Scientist: The target is a DUF2513 domain-containing protein from Clostridium phoceensis.

Target sequence: MIQWAEKGCDFLRLDMDCVRDILLCVEEHTGFNLRCHFVNANTEEMQDFLGIELSIPSYQIPLLDLYGNEKLLYHVTYCIRADLIEEGEPSWEYDIYISDLTVSGHEFLNDIRSNKLWEEVKTTAKAAGVASLKSLISIASNVATSYVNKFIGLG

Starting minibinder: MKEVARQYVAEIKAIARYGVEELGMPPERAVQLLYRALARLFIEAKSAENDEQLREIGERVAADLLERIERETQ

Folding the sequences together gives this model.
């Protein structure tokens, strides 16, 4: 009732750490014949009707603890729309299958894998007022390029 | 309605087990497919007006799951 009346809700804003954690999770839990599966944690009605007990994927539990159900699922969908992760099946209300990181997803994740680089990326993004995932991806590429140039003495 | 739905829960679980035990499907993948099948049964059951419609839904969900498991394990 209250949540959908406010377009500025926090879970609808870019959470940079949530994106990075999703990509790391997808990297670890996809592979040959393996899908990364995110479920809607609101399952009590389904369990009661079907007379079953359903489990949240073990790798999703820490993400739910950090970000909550709606924020997590929103950012998974955002990563799909930004072409960072590949949807394995059409998403719907109850779950999302991810089949792999895309090429762009791998490139972005490699740029932000280092905690030191990640902190610089976040600081740069905050200073620039970045609110979009596309802009964050560009910042990460620029920061990573500058770091490499410093190491090899080009800049 | 719950009674009929729960009969199909048992069948759907048996299909997932068959995939693991007889066709060699990785258990983690079978659990993922099982989850979506059960969620589909729940959602479609909401629009069933009677037990006959629910049986049609259950048969379709079970058949689709079996087909998917066989396709993935060729």
């Amino acid at each position: 009732m209250i949540q959908w009346a406010e377009k500025g809700c926090d879970f609808l804003r870019l959470d940079m750490d949530c994106v990075r954690d999703i990509l790391l999770c997808v990297e670890e839990h996809t592979g040959f014949n393996l899908r990364c599966h995110f479920v809607n944690a609101n399952t009590e009605e389904m369990q009661d009707f079907l007379g079953i007990e359903l489990s949240i994927p073990s790798y999703q539990i820490p993400l739910l603890d950090l970000y909550g159900n709606e924020k997590l699922l929103y950012h998974v969908t955002y990563c799909i729309r930004a072409d960072l992760i590949e949807e394995g099946e059409p998403s719907w209300e109850y779950d999302i299958y991810i089949s792999d990181l895309t090429v762009s997803g791998h490139e972005f994740l490699n740029d932000i894998r280092s905690n030191k680089l990640w902190e610089e990326v976040k600081t740069t993004a905050k200073a620039a007022g970045v609110a979009s995932l596309k802009s964050l991806i560009s910042i990460a590429s620029n920061v990573a390029t500058s770091y490499v140039n410093k190491f090899i003495g080009l800049g | 309605m719950k009674e009929v739905a729960r009969q199909y829960v048992a069948e759907i679980k048996a299909i997932a087990r068959y995939g693991v035990e007889e066709l060699g499907m990785p258990p983690e993948r079978a659990v993922q497919l099982l989850y979506r099948a059960l969620a589909r049964l729940f959602i479609e059951a909401k629009s069933a007006e009677n037990d006959e419609q629910l049986r049609e839904i259950g048969e379709r969900v079970a058949a689709d799951l079996l087909e998917r498991i066989e396709r993935e394990t060729q």

Colleague: All structures and outcomes here come from computation, not experiment.

Scientist: What does L41M/F42Y do in the binder's second helix?

Colleague: Predicted binding is about the same, so the starting sequence remains the working design. The new tyrosine hydroxyl hydrogen-bonds to target E45, but the ring loses contact with target L50 and Y94, and methionine only grazes L50, where leucine packed. These effects may cancel.

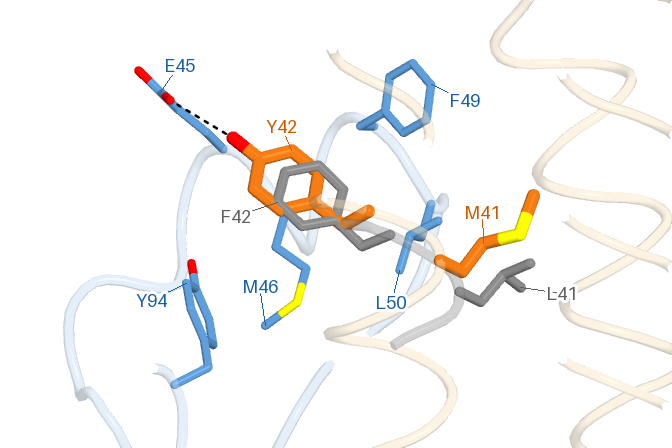
L41M/F42Y near target E45, F49 and L50, with old side chains gray, new ones orange and target residues blue. Dashes in these pictures mark polar contacts in a single prediction; the text goes by what most predictions agree on, which may be fewer bonds.

Scientist: What about K13S/A39D?

Colleague: It scores level with the working design and is not kept. Binder K13, in the first helix, only brushed target I52, so serine gives up little. Aspartate at 39 keeps alanine's contacts with target W92 and Y94 and hydrogen-bonds to Y94, but loses target M46 as the pose shifts.

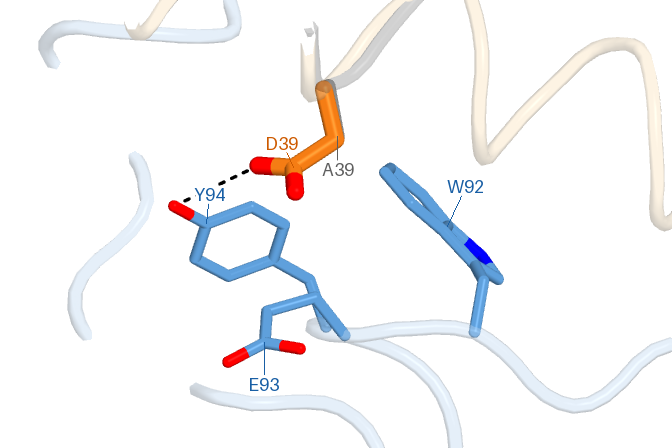
A39D beside target W92, E93 and Y94, with the old binder overlaid on the new pose.

Scientist: And R6H/F42Y?

Colleague: The modelled interaction gets stronger, and this becomes the working design. Binder Y42 hydrogen-bonds to target E45, this time keeping all of phenylalanine's packing, including target L50 and Y94. Histidine at 6 loses arginine's bond to the target's D48 backbone but keeps the one to F49. Adding a polar bond without sacrificing packing plausibly helps, though neither substitution is tested alone.

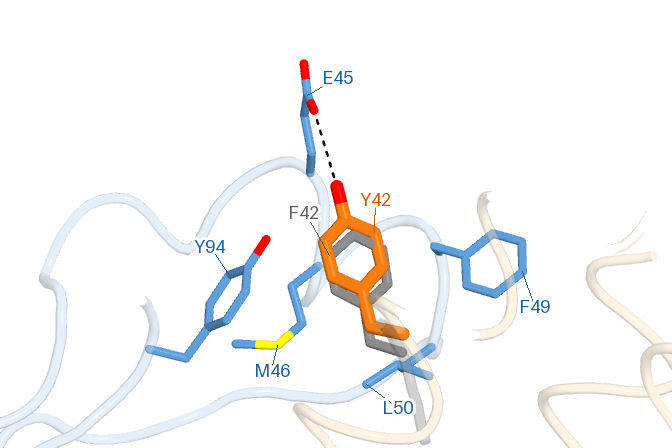
F42Y among target E45, M46, F49, L50 and Y94.

Scientist: How does R29I/Q32R/Y42H compare?

Colleague: It is a large predicted loss. Binder Q32 hydrogen-bonded to the target's strands at R35 and Y97; arginine instead pairs with target E89 in a loop, while isoleucine at 29 gives up a salt bridge to that residue. The pose shifts, and binder Y35 leaves target H37, V39 and D95. Histidine at 42 still bonds to target E45, though it loses Y94, so I suspect the strand contacts matter more.

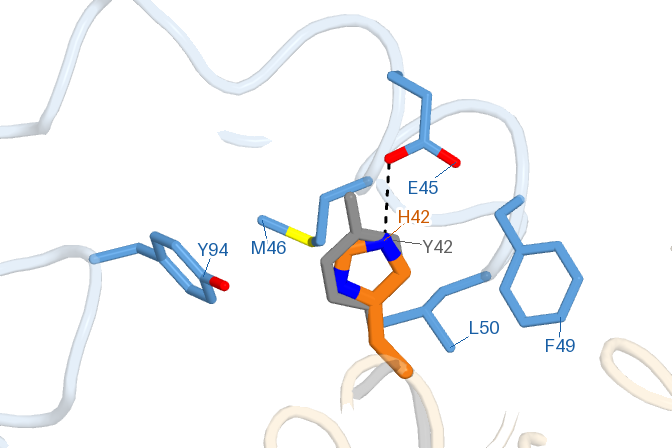
Y42H near target E45, F49 and Y94, with the old binder overlaid on the new pose.

Scientist: What happens with Q32E/Y35L/R36N?

Colleague: This mutant scores far below the working design. Binder R36 formed a salt bridge with target D95 and bonded to the backbone of P90 and D95; the short, neutral asparagine merely rests on P90. Leucine at 35 leaves tyrosine's site around target H37, V39 and L54 as the pose moves. Glutamate at 32 pairs with target R35 but sits near the like charge of E89.

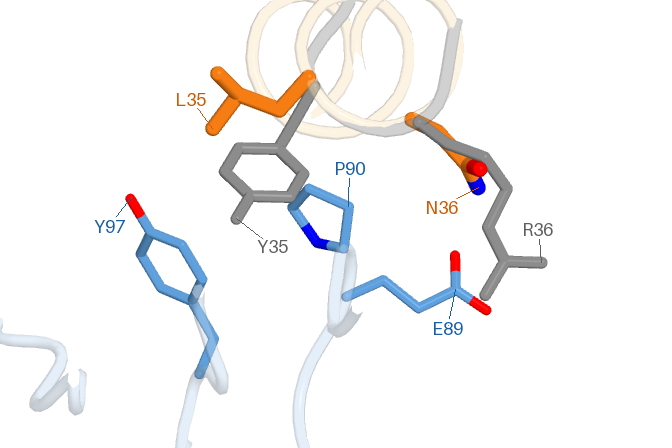
Y35L/R36N near target E89, P90 and Y97, with the old binder overlaid on the new pose.

Scientist: And Q32L/R36P?

Colleague: Predicted binding is much weaker. Leucine packs against target P90 and Y97, but glutamine's hydrogen bonds are gone. Proline hardly reaches target W92 and cannot replace arginine's bridge to target D95. It may also distort the second helix, since it has no backbone NH to donate.

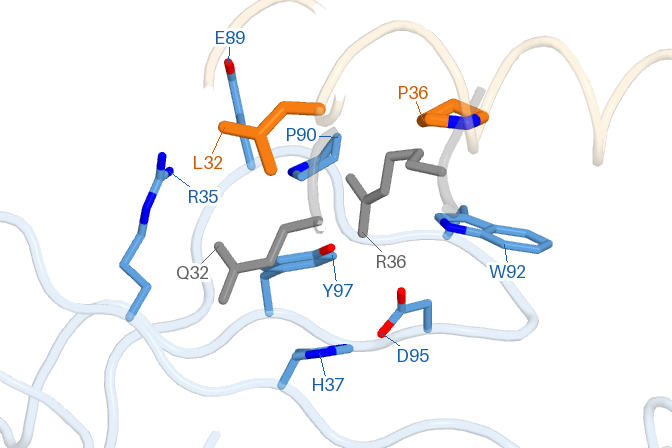
Q32L/R36P facing target R35, W92, D95 and Y97.

Scientist: What does R29T/L38V give?

Colleague: A much weaker modelled interaction. Threonine loses binder R29's salt bridge with target E89, along with its unfavorable closeness to target R35. Valine, shorter than leucine, only skims target L50 and I52. The pose shifts and binder Q32 loses its strand hydrogen bonds, so these positions may help hold the helix in place.

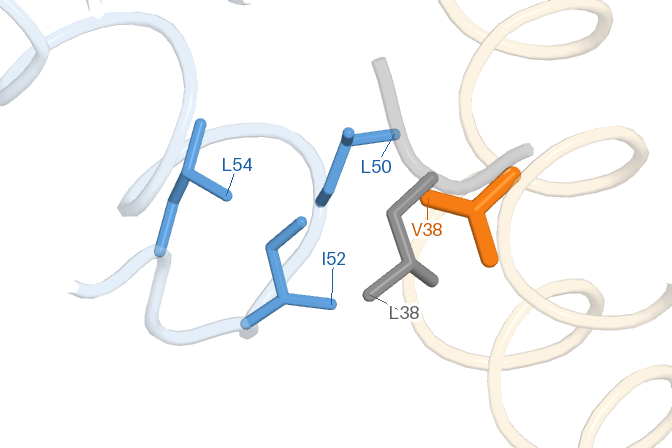
L38V beside target L50, I52 and L54.

Scientist: How about V9I/K13E in the first helix?

Colleague: It is expected to be a far weaker binder. Isoleucine adds target I52 to valine's contact with L50, and glutamate makes no lasting contact. Meanwhile binder K2 loses its salt bridge to target D48, and binder H6 stops packing against target L50 and G51. Extra bulk at 9 may prop the helix away, although the charge reversal could contribute.

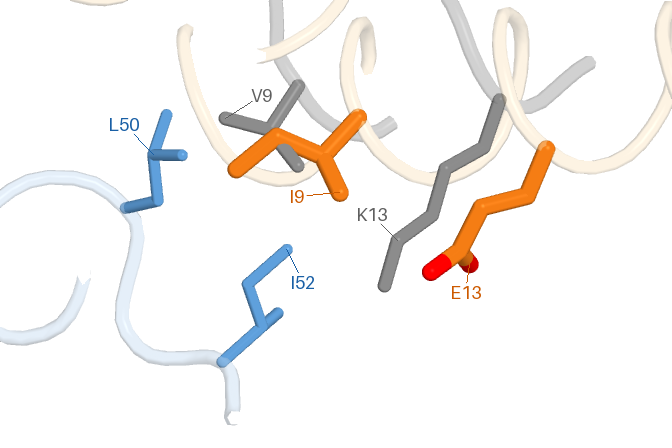
V9I/K13E near target L50 and I52.

Scientist: What comes of R36W/A39V?

Colleague: A large predicted loss, with no reliable pose from which to read new contacts. Tryptophan cannot supply arginine's charge to target D95, and branched valine may crowd the spot where alanine met target M46, W92 and Y94. Both explanations are inferences.

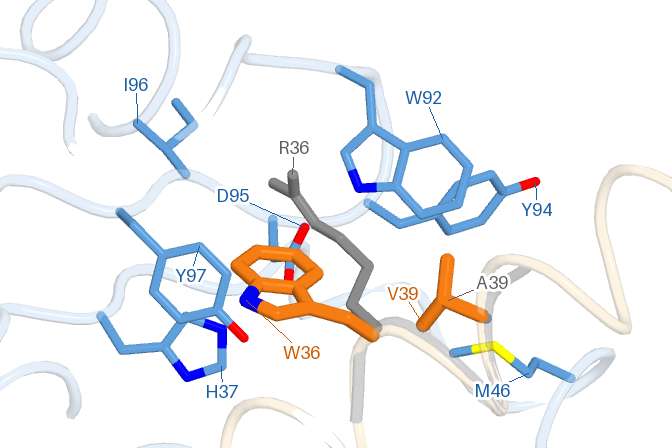
R36W/A39V overlaid on the earlier design's pose, near target W92, Y94 and D95.

Scientist: And Q32E/Y35R?

Colleague: The modelled interaction gets weaker, despite new salt bridges from binder E32 to target R35 and from the binder's new arginine to target D95. Glutamine's hydrogen bonds and tyrosine's packing on target H37 disappear, as does binder R36's bond to the D95 backbone. Charge pairing apparently fails to repay the lost fit.

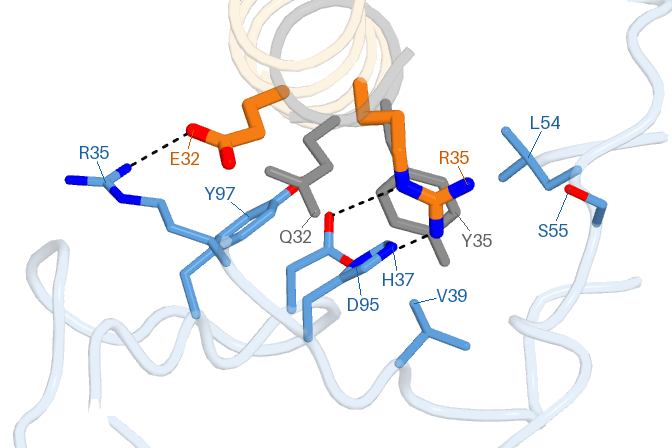
Q32E/Y35R near target R35, H37, V39 and D95.

Scientist: What about R40H/I43E/E56A?

Colleague: That brings a predicted gain, and all three substitutions enter the working design. Glutamate at 43 trades isoleucine's packing on target W92 and Y94 for a hydrogen bond to Y94. Histidine at 40 lacks arginine's steady contact with W92, and position 56, in the third helix, has none before or after. The new bond may help, but the contacts do not settle which change matters.

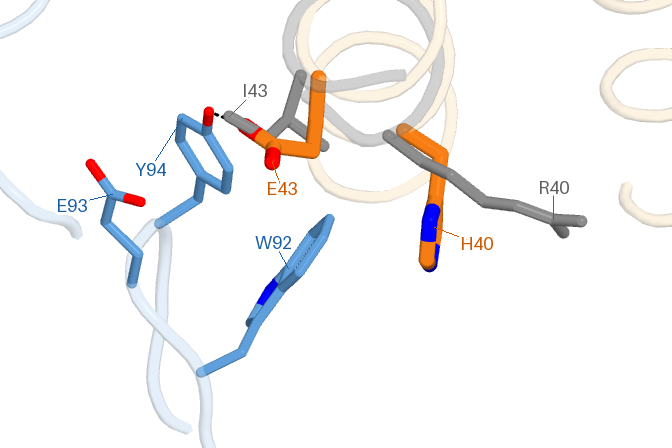
R40H/I43E beside target W92, E93 and Y94.

Scientist: How does K13M/Q32S/Y35I fare?

Colleague: It scores below the working design. Methionine brushes target I52 as lysine did, serine packs on target H37 and Y97, and isoleucine on target H37 and V39. In this comparison binder Q32 and Y35 show no steady contacts to lose, unlike in earlier models, so the contacts leave the drop unexplained.

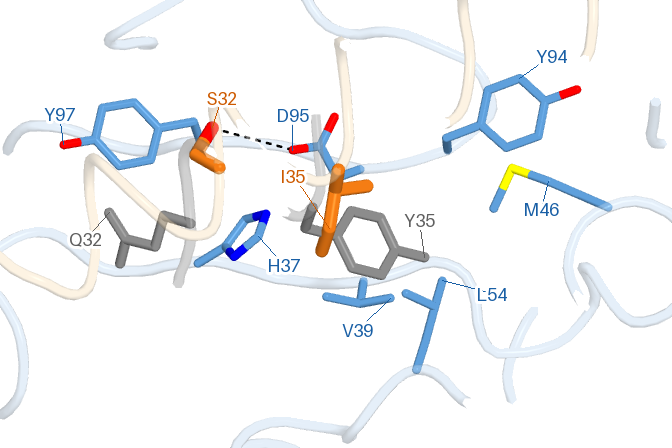
Q32S/Y35I near target H37, V39 and Y97.

Scientist: And V9A/A45S?

Colleague: Predicted binding is stronger, and this mutant becomes the working design. Alanine at 9 still packs on target L50, and serine at 45 still lies against target F49. The added contact is elsewhere, between binder L38 and L50. A smaller residue at 9 may let the helices settle closer, consistent with the isoleucine mutant, but serine's share cannot be separated.

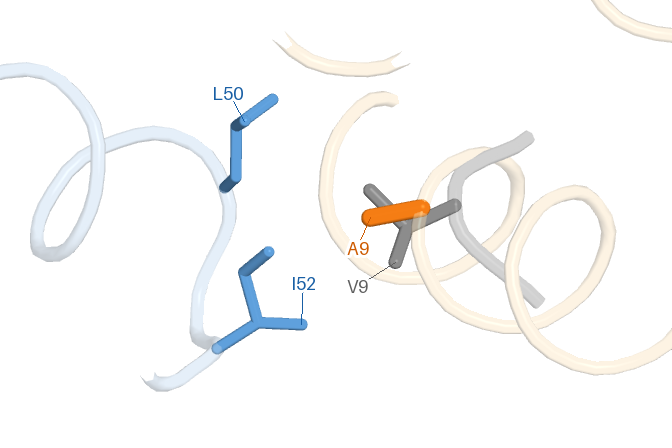
V9A beside target L50 and I52.

Scientist: What does K2R/A5L/H6R do?

Colleague: The modelled interaction becomes much weaker. Arginine at 2 loses lysine's salt bridge to target D48 and its packing on F49. Arginine at 6 only grazes target F49 and G51, without histidine's backbone bond. Since R6 made that bond in the starting design, the trouble may lie with leucine at 5, which still touches F49 but could hold the helix farther off than alanine.

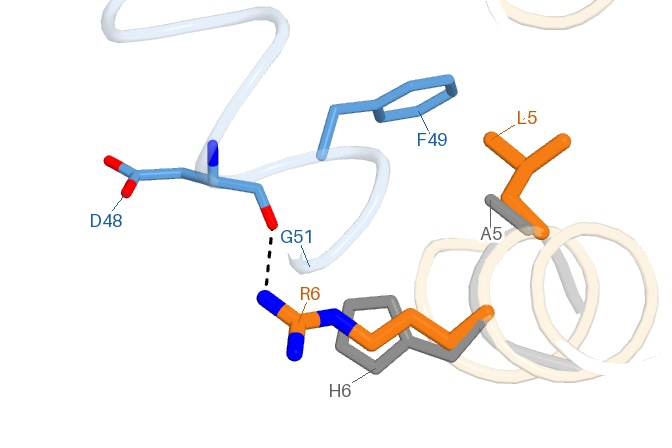
A5L/H6R near target D48, F49 and G51, with the old binder overlaid on the new pose.

Scientist: How about R36K/L38R/A39S?

Colleague: It falls far below the working design, and no pose is predicted with confidence. Lysine keeps the charge at 36 but lacks the guanidinium group suited to bonding with both target P90 and D95. Arginine at 38 would bring charge to leucine's hydrophobic site on target L50, I52 and L54. Serine replaces alanine against target W92 and Y94, where aspartate seemed tolerated, so I suspect the other two.

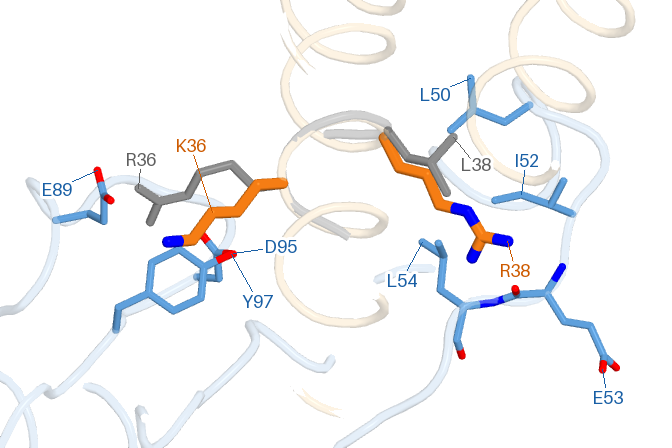
R36K/L38R overlaid on the earlier design's pose, near target L50, I52, L54 and D95.

Scientist: And K2N/Q32E/L41W?

Colleague: The predicted loss is large. Asparagine drops the salt bridge to target D48, and glutamate leaves the strands for target P90 and S91, close to the like charge of E89. Tryptophan adds target F49 to leucine's contact with L50, but the pose shifts and binder H6 loses its hold on target F49, L50 and G51.

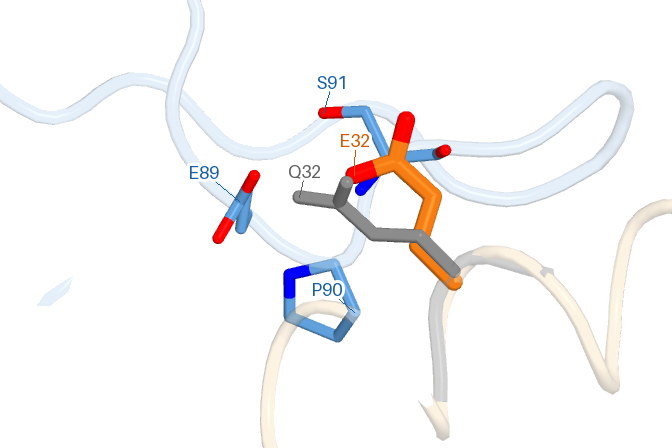
Q32E near target E89, P90 and S91, with the old binder overlaid on the new pose.

Scientist: Which design comes out best overall?

Colleague: The one carrying R6H/V9A/R40H/F42Y/I43E/A45S/E56A. It is expected to be a much stronger binder than the start, and its interface is modelled with confidence.

Final sequence: MKEVAHQYAAEIKAIARYGVEELGMPPERAVQLLYRALAHLYEESKSAENDEQLRAIGERVAADLLERIERETQ

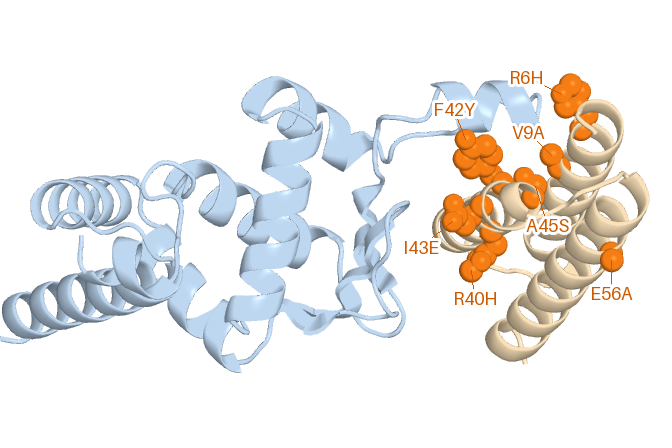
The final complex, with the target pale blue, the binder pale orange and side chains that differ from the start as orange spheres.

Scientist: So what does this target want from a binder?

Colleague: The predictions favor a second helix that joins polar anchors to hydrophobic packing. Binder Q32 offers a neutral amide to the target's strands, Y35 lays an aromatic ring over target H37, V39 and L54, and R36 bonds to target D95 and the P90 backbone. Every mutant altering any of these scores lower, though always with accompanying substitutions.

Around target F49, L50 and I52, the models favor leucines at binder positions 38 and 41, and a tyrosine at 42 that also bonds to target E45. Binder A39 fits against target W92 and Y94, with E43 hydrogen-bonding to Y94. The first helix fares best with small residues at 5 and 9, K2 paired with target D48, and H6 bonded to the F49 backbone.

The predictions argue against added bulk at 5 and 9, shortening or charging the side chain at 38, putting proline in the second helix, and trading backbone hydrogen bonds for new salt bridges.